Designing a minibinder against a Pinibacter carboxypeptidase-like regulatory domain-containing protein

Target sequence: MRALLTGMFLSGLTVFGFAKANTQCNGTVEDKITGQPVEGAVVILKNKADNHVFKTITAANGKFIFPSIKAGSYETIVNFLDYNKKQKDIVVKSGAENKLDLKVSLSANAEIKEISPVK

Starting binder sequence: SDEDLEKLSEEELRDEIRQVLIKLVSIPASDPDVPGYIKRLKKLTKTFKRKFPGAGKEPLYRLARIMLSAAKHLDSPEVRKILRDNVRKLMANN

Computed backbone of the complex, before any changes:
Amino acid sequence: MRALLTGMFLSGLTVFGFAKANTQCNGTVEDKITGQPVEGAVVILKNKADNHVFKTITAANGKFIFPSIKAGSYETIVNFLDYNKKQKDIVVKSGAENKLDLKVSLSANAEIKEISPVK
Amino acid sequence: SDEDLEKLSEEELRDEIRQVLIKLVSIPASDPDVPGYIKRLKKLTKTFKRKFPGAGKEPLYRLARIMLSAAKHLDSPEVRKILRDNVRKLMANN
């Protein structure tokens, strides 16, 4: 039985489902202290159920997009140079607007001085 | 270490940075030369920023810094696509 023709209804039985189709999540990363966008930060969404990981990079205006991720609950992590901290969780929902605006506490001195691993 | 970088002209430093950026998006993330290219990129960008006024505002320098920030994530296809697209855009000379 290939596709449930049965297919049933692409509804809740649609294990092949467009009801479970991937969706978009987008947002921004800003420095909490300066209010400036953070370019080049890697934003990481880790699915809490299966530990699958999606990654993207912020653009010059601090914006990022995950163009196609599964609905679910995610941990959010921002990595930028030596900064690597968990942020707020997000629930990504199909058919909804999934926006994730993040403020990170970057030290200008830490960004300049933290050239890890230089030991 | 790479004190020879101090002798490079401004345009030679740009060329070296360009070539390392191209290499990093062209070889697999698992390539054993990747760590060496990252280390070289760090040195090149530090030297470029220090020696030449305005270097920190150049698109080449900014892309190099993005590459360095994302270096631990080069095994992600999504990250690599973004970096590769940006390298191509930079090399297209606008």

All structures here were models of the binder with its target, and all binding outcomes were predicted from them rather than measured.

1. Engineered into the starting design, the Ile66Thr edit was predicted to tighten binding to the target. On binder helix 4, isoleucine had rested against target Glu39 and Gly40. Threonine kept the Gly40 contact and reached target Ile57, while binder Arg62 now packed against Glu39, its salt-bridge partner. The smaller side chain may have let the helix settle more snugly. This variant became the current lead.

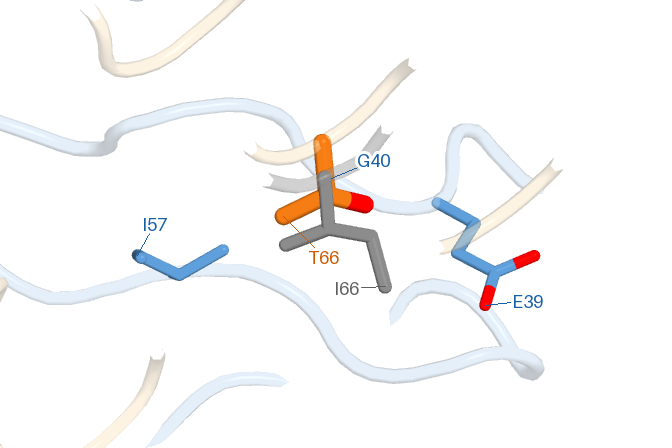
Ile66Thr beside target Glu39, Gly40 and Ile57, with the old side chain gray, the new one orange and target residues blue. Dashes in these pictures mark polar contacts in a single prediction; the text follows the consensus of the predictions, so the two can differ.

2. After Thr66Ile/Ser69Gly, the predicted affinity was much lower. Restoring isoleucine undid the previous step. Further along helix 4, Ser69 had hydrogen-bonded to the backbone of target Gly40 and Leu81 and packed against Phe80, whereas glycine only grazed this patch, and the binder shifted. Either edit could have contributed, and neither was kept.

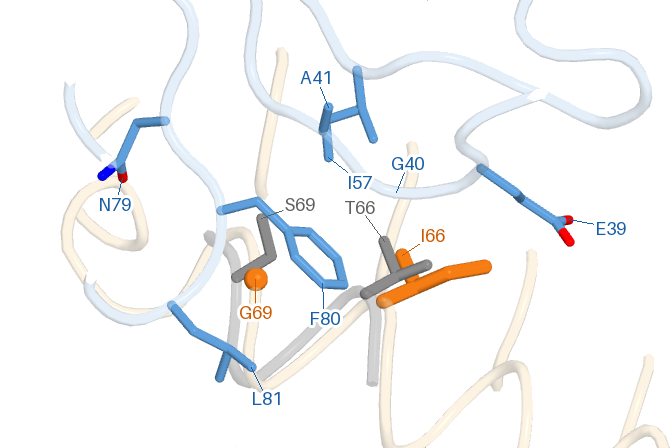
Thr66Ile/Ser69Gly near target Glu39, Gly40, Ile57, Phe80 and Leu81.

3. With Arg65Lys/Val79Asn in place, predicted binding was far weaker than for the current lead. Arg65 on helix 4 had contacted target Ala110 and Ile112, and Val79 on helix 5 had lain against target Lys55 and Ile57. The variant could not be placed reliably, so its contacts were unknown. A polar amide may have been a poor partner for Ile57, although shortening residue 65 could also have mattered.

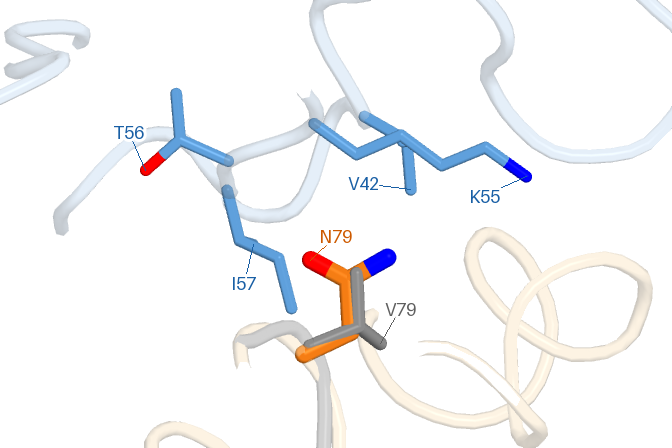
Val79Asn, overlaid on the earlier design's pose, with target Val42, Lys55, Thr56 and Ile57.

4. Introduced into the current lead, His73Asn/Ile82Glu greatly loosened modelled binding. His73, in a binder loop, had touched target Val42 and hydrogen-bonded to Lys55 and Asn79. Ile82 on helix 5 had covered target Thr56 and Ile57. Again no trustworthy arrangement emerged. Putting a carboxylate against hydrophobic Ile57 was a plausible cost, but the edits were not separated.

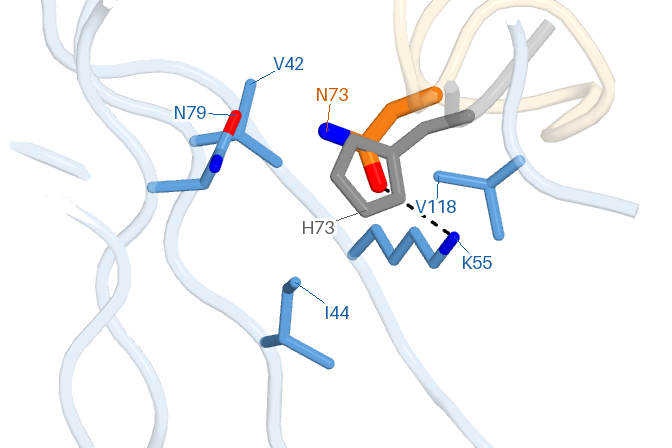
His73Asn with target Val42, Ile44, Lys55 and Asn79.

5. After Arg65Ser/Leu68Ile, both on helix 4, the computed affinity fell sharply. Arginine had bonded to the backbone of target Ala110 and leaned on Ile112, while serine made no lasting contact. Residue 68 only brushed target Leu81 in either form, and binder Thr66 lost target Ile57. The contacts pointed to the missing reach of arginine as the likelier cause.

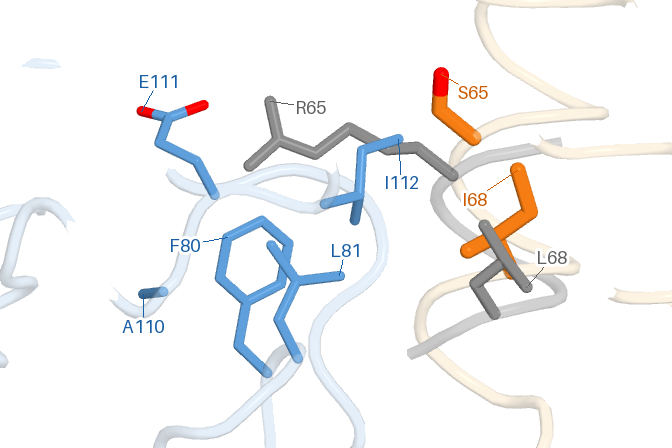
Arg65Ser/Leu68Ile near target Phe80, Leu81, Ala110 and Ile112.

6. With Ala70Tyr/His73Glu in place, binding was predicted to be weaker than for the current lead. Tyrosine on helix 4 scarcely met the target, much like the alanine before it. Glu73 kept contact with target Val42 and Asn79 and formed a salt bridge with Lys55. However, the binder moved, bringing its Arg18 to target Ile57 and Ala59 while its Val79 and Ile82 left Ile57. The new contacts apparently did not repay the lost helix 5 packing.

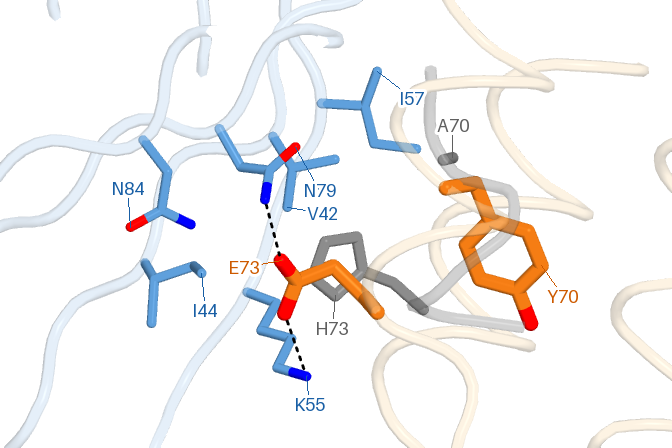
Ala70Tyr/His73Glu with target Val42, Lys55, Ile57 and Asn79.

7. Built into the current lead, Lys46Ile/Ser69Gly tightened predicted binding. On helix 3, Lys46 had contacted target Ile112 and the Lys113 backbone; isoleucine instead packed against Glu114 and Ile115. Gly69 bonded through its own backbone to that of target Leu81, though binder Thr66 lost target Ile57. Since Ser69Gly had also appeared in step 2, the new packing at position 46 seemed the likelier benefit, without being isolated. Both edits were carried forward.

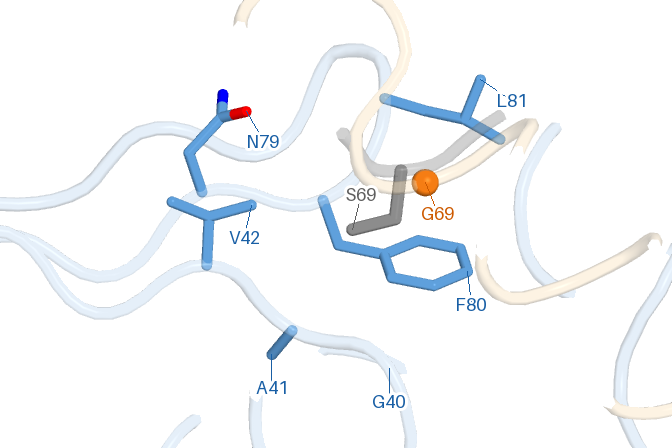
Ser69Gly beside target Gly40, Asn79, Phe80 and Leu81.

8. After Lys49Asn/Arg65Ser, the expected affinity was lower. Lys49 on helix 3 had bonded to the backbone of target Ser116, whereas asparagine merely skimmed Glu114. In the current lead, Arg65 bonded to the backbone of target Glu39 and Ile115 and packed against Phe80, Ile115 and Pro117. Serine retained only the Ile115 bond. Binder Tyr61 gained a bond to the target's Glu114 backbone, apparently too little to offset the shortened side chains.

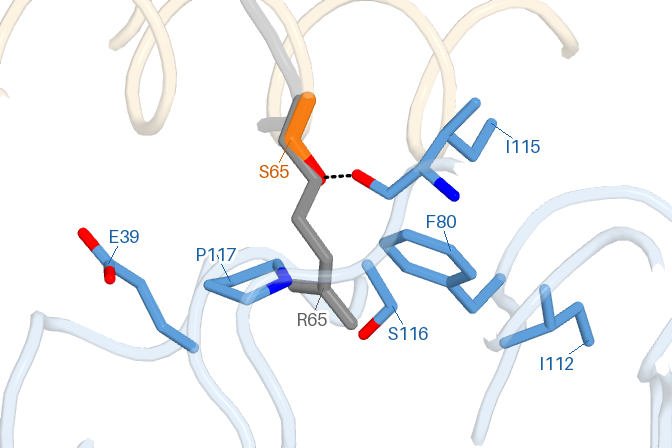
Arg65Ser with target Glu39, Phe80, Ile115 and Pro117.

9. With Arg65Ala alone in place, modelled binding was far weaker than for the current lead. Alanine lost the hydrogen bonds and packing of arginine, leaving a glancing contact with target Ile112, and the binder shifted. This step isolated position 65 and showed that a methyl group could not stand in for the long side chain.

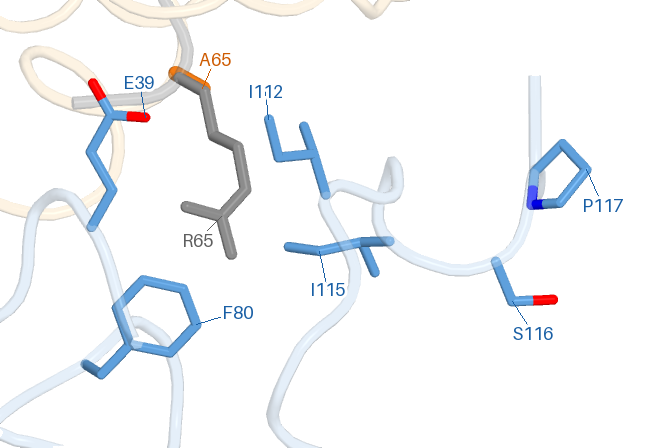
Arg65Ala with target Glu39, Phe80, Ile112 and Ile115.

10. Engineered into the current lead, the Arg65Lys edit loosened predicted binding. Lysine traded the arginine contacts for packing against target Leu81 and Ile112 and a bond to the Ala110 backbone. Binder Tyr61 gained target Ile112, while His73 stopped packing against target Asn79. Positive charge alone was therefore insufficient. The milder loss than with alanine suggested that length helped and that the broad guanidinium group added something more.

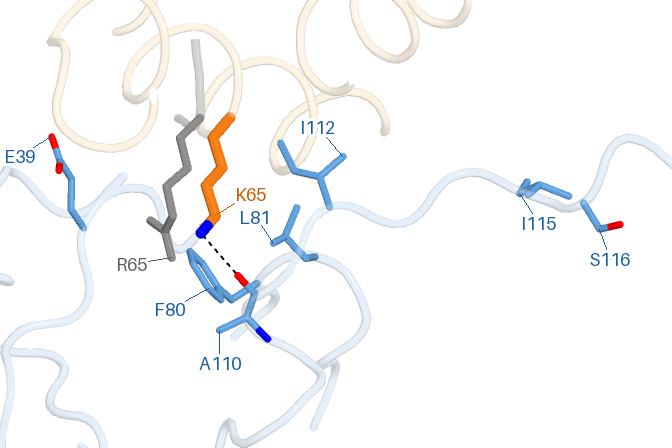
Arg65Lys near target Glu39, Phe80, Leu81, Ala110, Ile112 and Ile115.

11. After Gly69Thr/Asn86Arg, the predicted affinity was higher. Threonine kept a bond to the backbone of target Leu81 and added packing against Asn79 and Phe80. On helix 5, Asn86 had made no persistent contact, but the longer arginine lay against target Ile57 and bonded to the backbone of Ile57 and Thr58. Binder Lys42 and Thr45 also gained target Glu114 and Ile112, respectively, although binder Asp2 approached the like-charged Glu114. Either edit could have driven the gain, and both were carried forward.

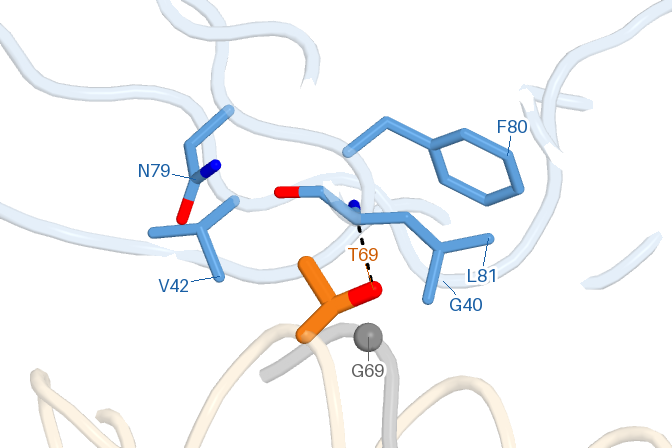
Gly69Thr beside target Gly40, Asn79, Phe80 and Leu81.

12. With Lys72Gln in place, computed binding was about the same as for the current lead. This loop lysine had hardly touched the target, whereas glutamine bonded to target Asn79 and the Leu81 backbone. The binder shifted, gaining contacts through its Glu11, Arg14 and Arg18 but losing those of Lys42 and Thr45. Gains and losses seemed to cancel, and the edit was not kept.

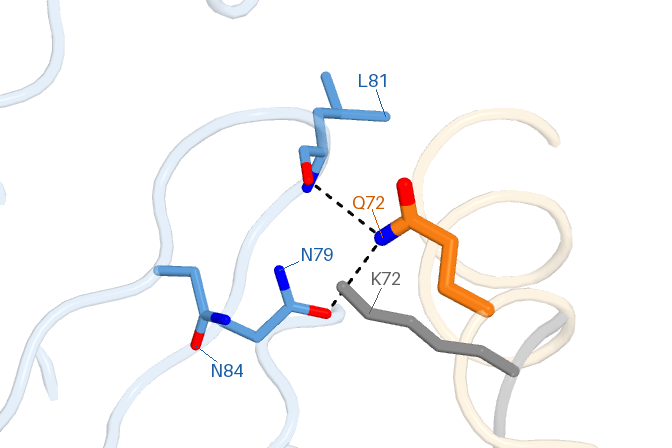
Lys72Gln with target Asn79, Leu81 and Asn84.

13. Added to the current lead, Tyr61Arg/His73Asn was predicted to loosen binding greatly. Tyr61 on helix 4 had packed against target Ile112; arginine found no stable partner, and binder Thr45 lost Ile112 too. Asn73 preserved the hydrogen bonds of histidine but no longer packed against target Lys55. Lost packing at either site may have explained the decline.

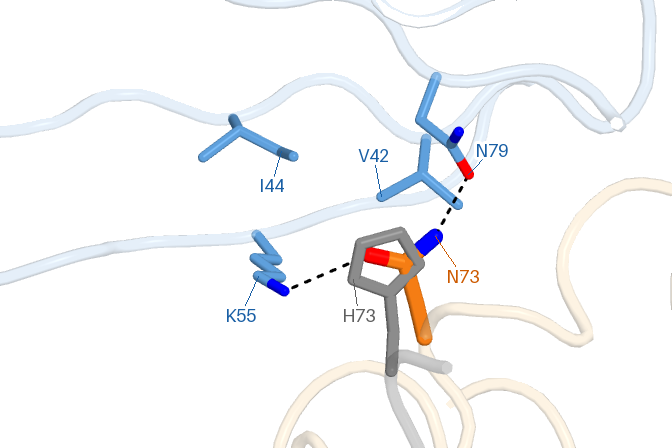
His73Asn among target Val42, Ile44, Lys55 and Asn79.

14. After Lys42Asp/Lys49Glu, both on helix 3, the modelled affinity was much lower. Asp42 lost the contact that lysine had made with target Glu114, while residue 49 had no steady partner before or after. The binder shifted, and its Thr45 and Ile46 left target Ile112. Making this helix more negative probably disfavored its approach to acidic Glu114.

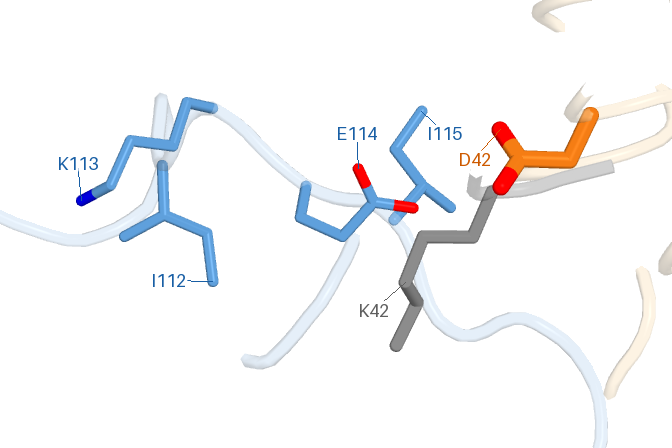
Lys42Asp near target Ile112, Lys113, Glu114 and Ile115.

15. With Ile46Val/Thr69Ile in place, predicted binding was weaker than for the current lead. The shorter Val46 retained target Lys113 but lost Ile112 and Glu114. Ile69 packed against target Phe80 and Leu81 without the hydrogen bond to Leu81. Binder Arg65 exchanged its packing against those residues for a salt bridge with target Glu39. Reduced reach at 46 and the missing bond at 69 were both plausible costs.

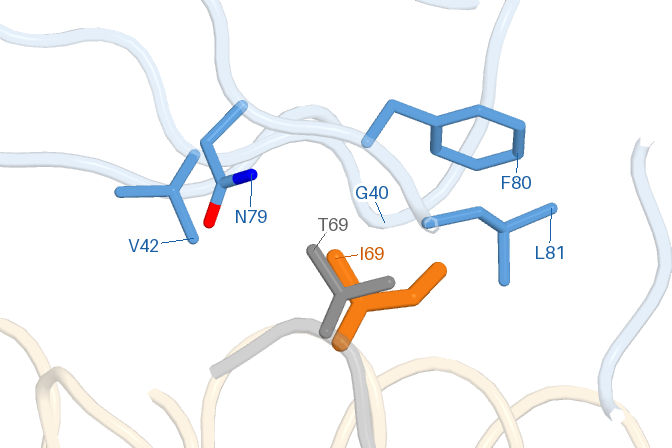
Thr69Ile beside target Gly40, Asn79, Phe80 and Leu81.

16. Engineered into the current lead, Arg62Gly/Thr69Ser loosened computed binding. Glycine removed the salt bridge and packing with target Glu39 and may also have made helix 4 less stable. Ser69 bonded to the backbone of target Gly40 and Leu81 and still touched Phe80, while binder Lys42 lost target Glu114. Because serine stayed well engaged, the loss of Arg62 seemed the likelier cause.

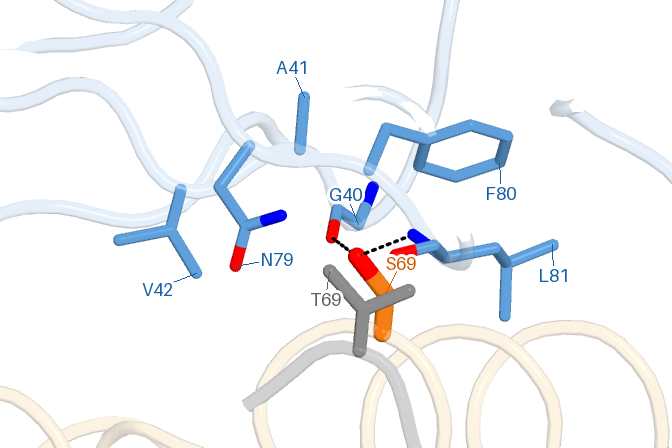
Thr69Ser beside target Gly40, Asn79, Phe80 and Leu81.

The best design overall came from step 11. It carried Lys46Ile/Ile66Thr/Ser69Thr/Asn86Arg relative to the start and was predicted to bind far better.

Final binder sequence: SDEDLEKLSEEELRDEIRQVLIKLVSIPASDPDVPGYIKRLKKLTITFKRKFPGAGKEPLYRLARTMLTAAKHLDSPEVRKILRDRVRKLMANN

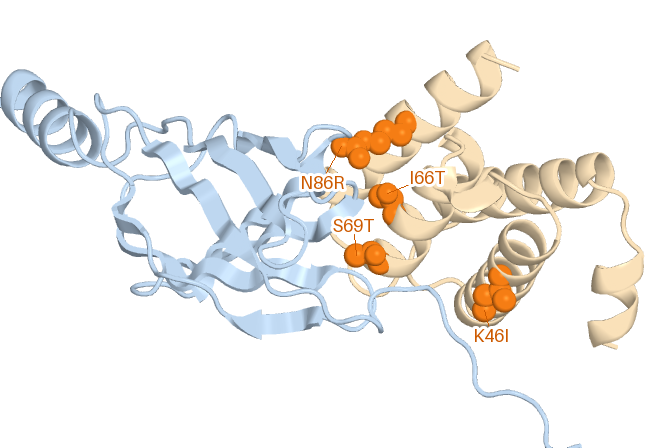
The final complex, with the target pale blue, the binder pale orange and side chains that differ from the start as orange spheres.

Against this target, the predictions favored a helix 4 with arginine at 62 for target Glu39, threonine at 66 for Gly40 and Ile57, and arginine at 65 for Phe80, Leu81 and Ile112. Single edits supported the choices at 65 and 66; the other preferences were inferred from paired edits and contacts. Binder position 69 suited a small residue that bonded to the target's Leu81 backbone, with threonine also supplying packing. His73 combined packing and hydrogen bonding around target Val42, Lys55 and Asn79.

On helix 5, the predictions favored hydrophobic Val79, Ile82 and Leu83 around target Ile57, with Arg86 reaching the nearby backbone. Binder Ile46 and Tyr61 covered target Ile112, and Lys42 lay beside target Glu114. The models argued against shortening Arg62 or Arg65, making helix 3 acidic, placing polar residues at 79 or 82, and giving up the ring packing of Tyr61 or His73.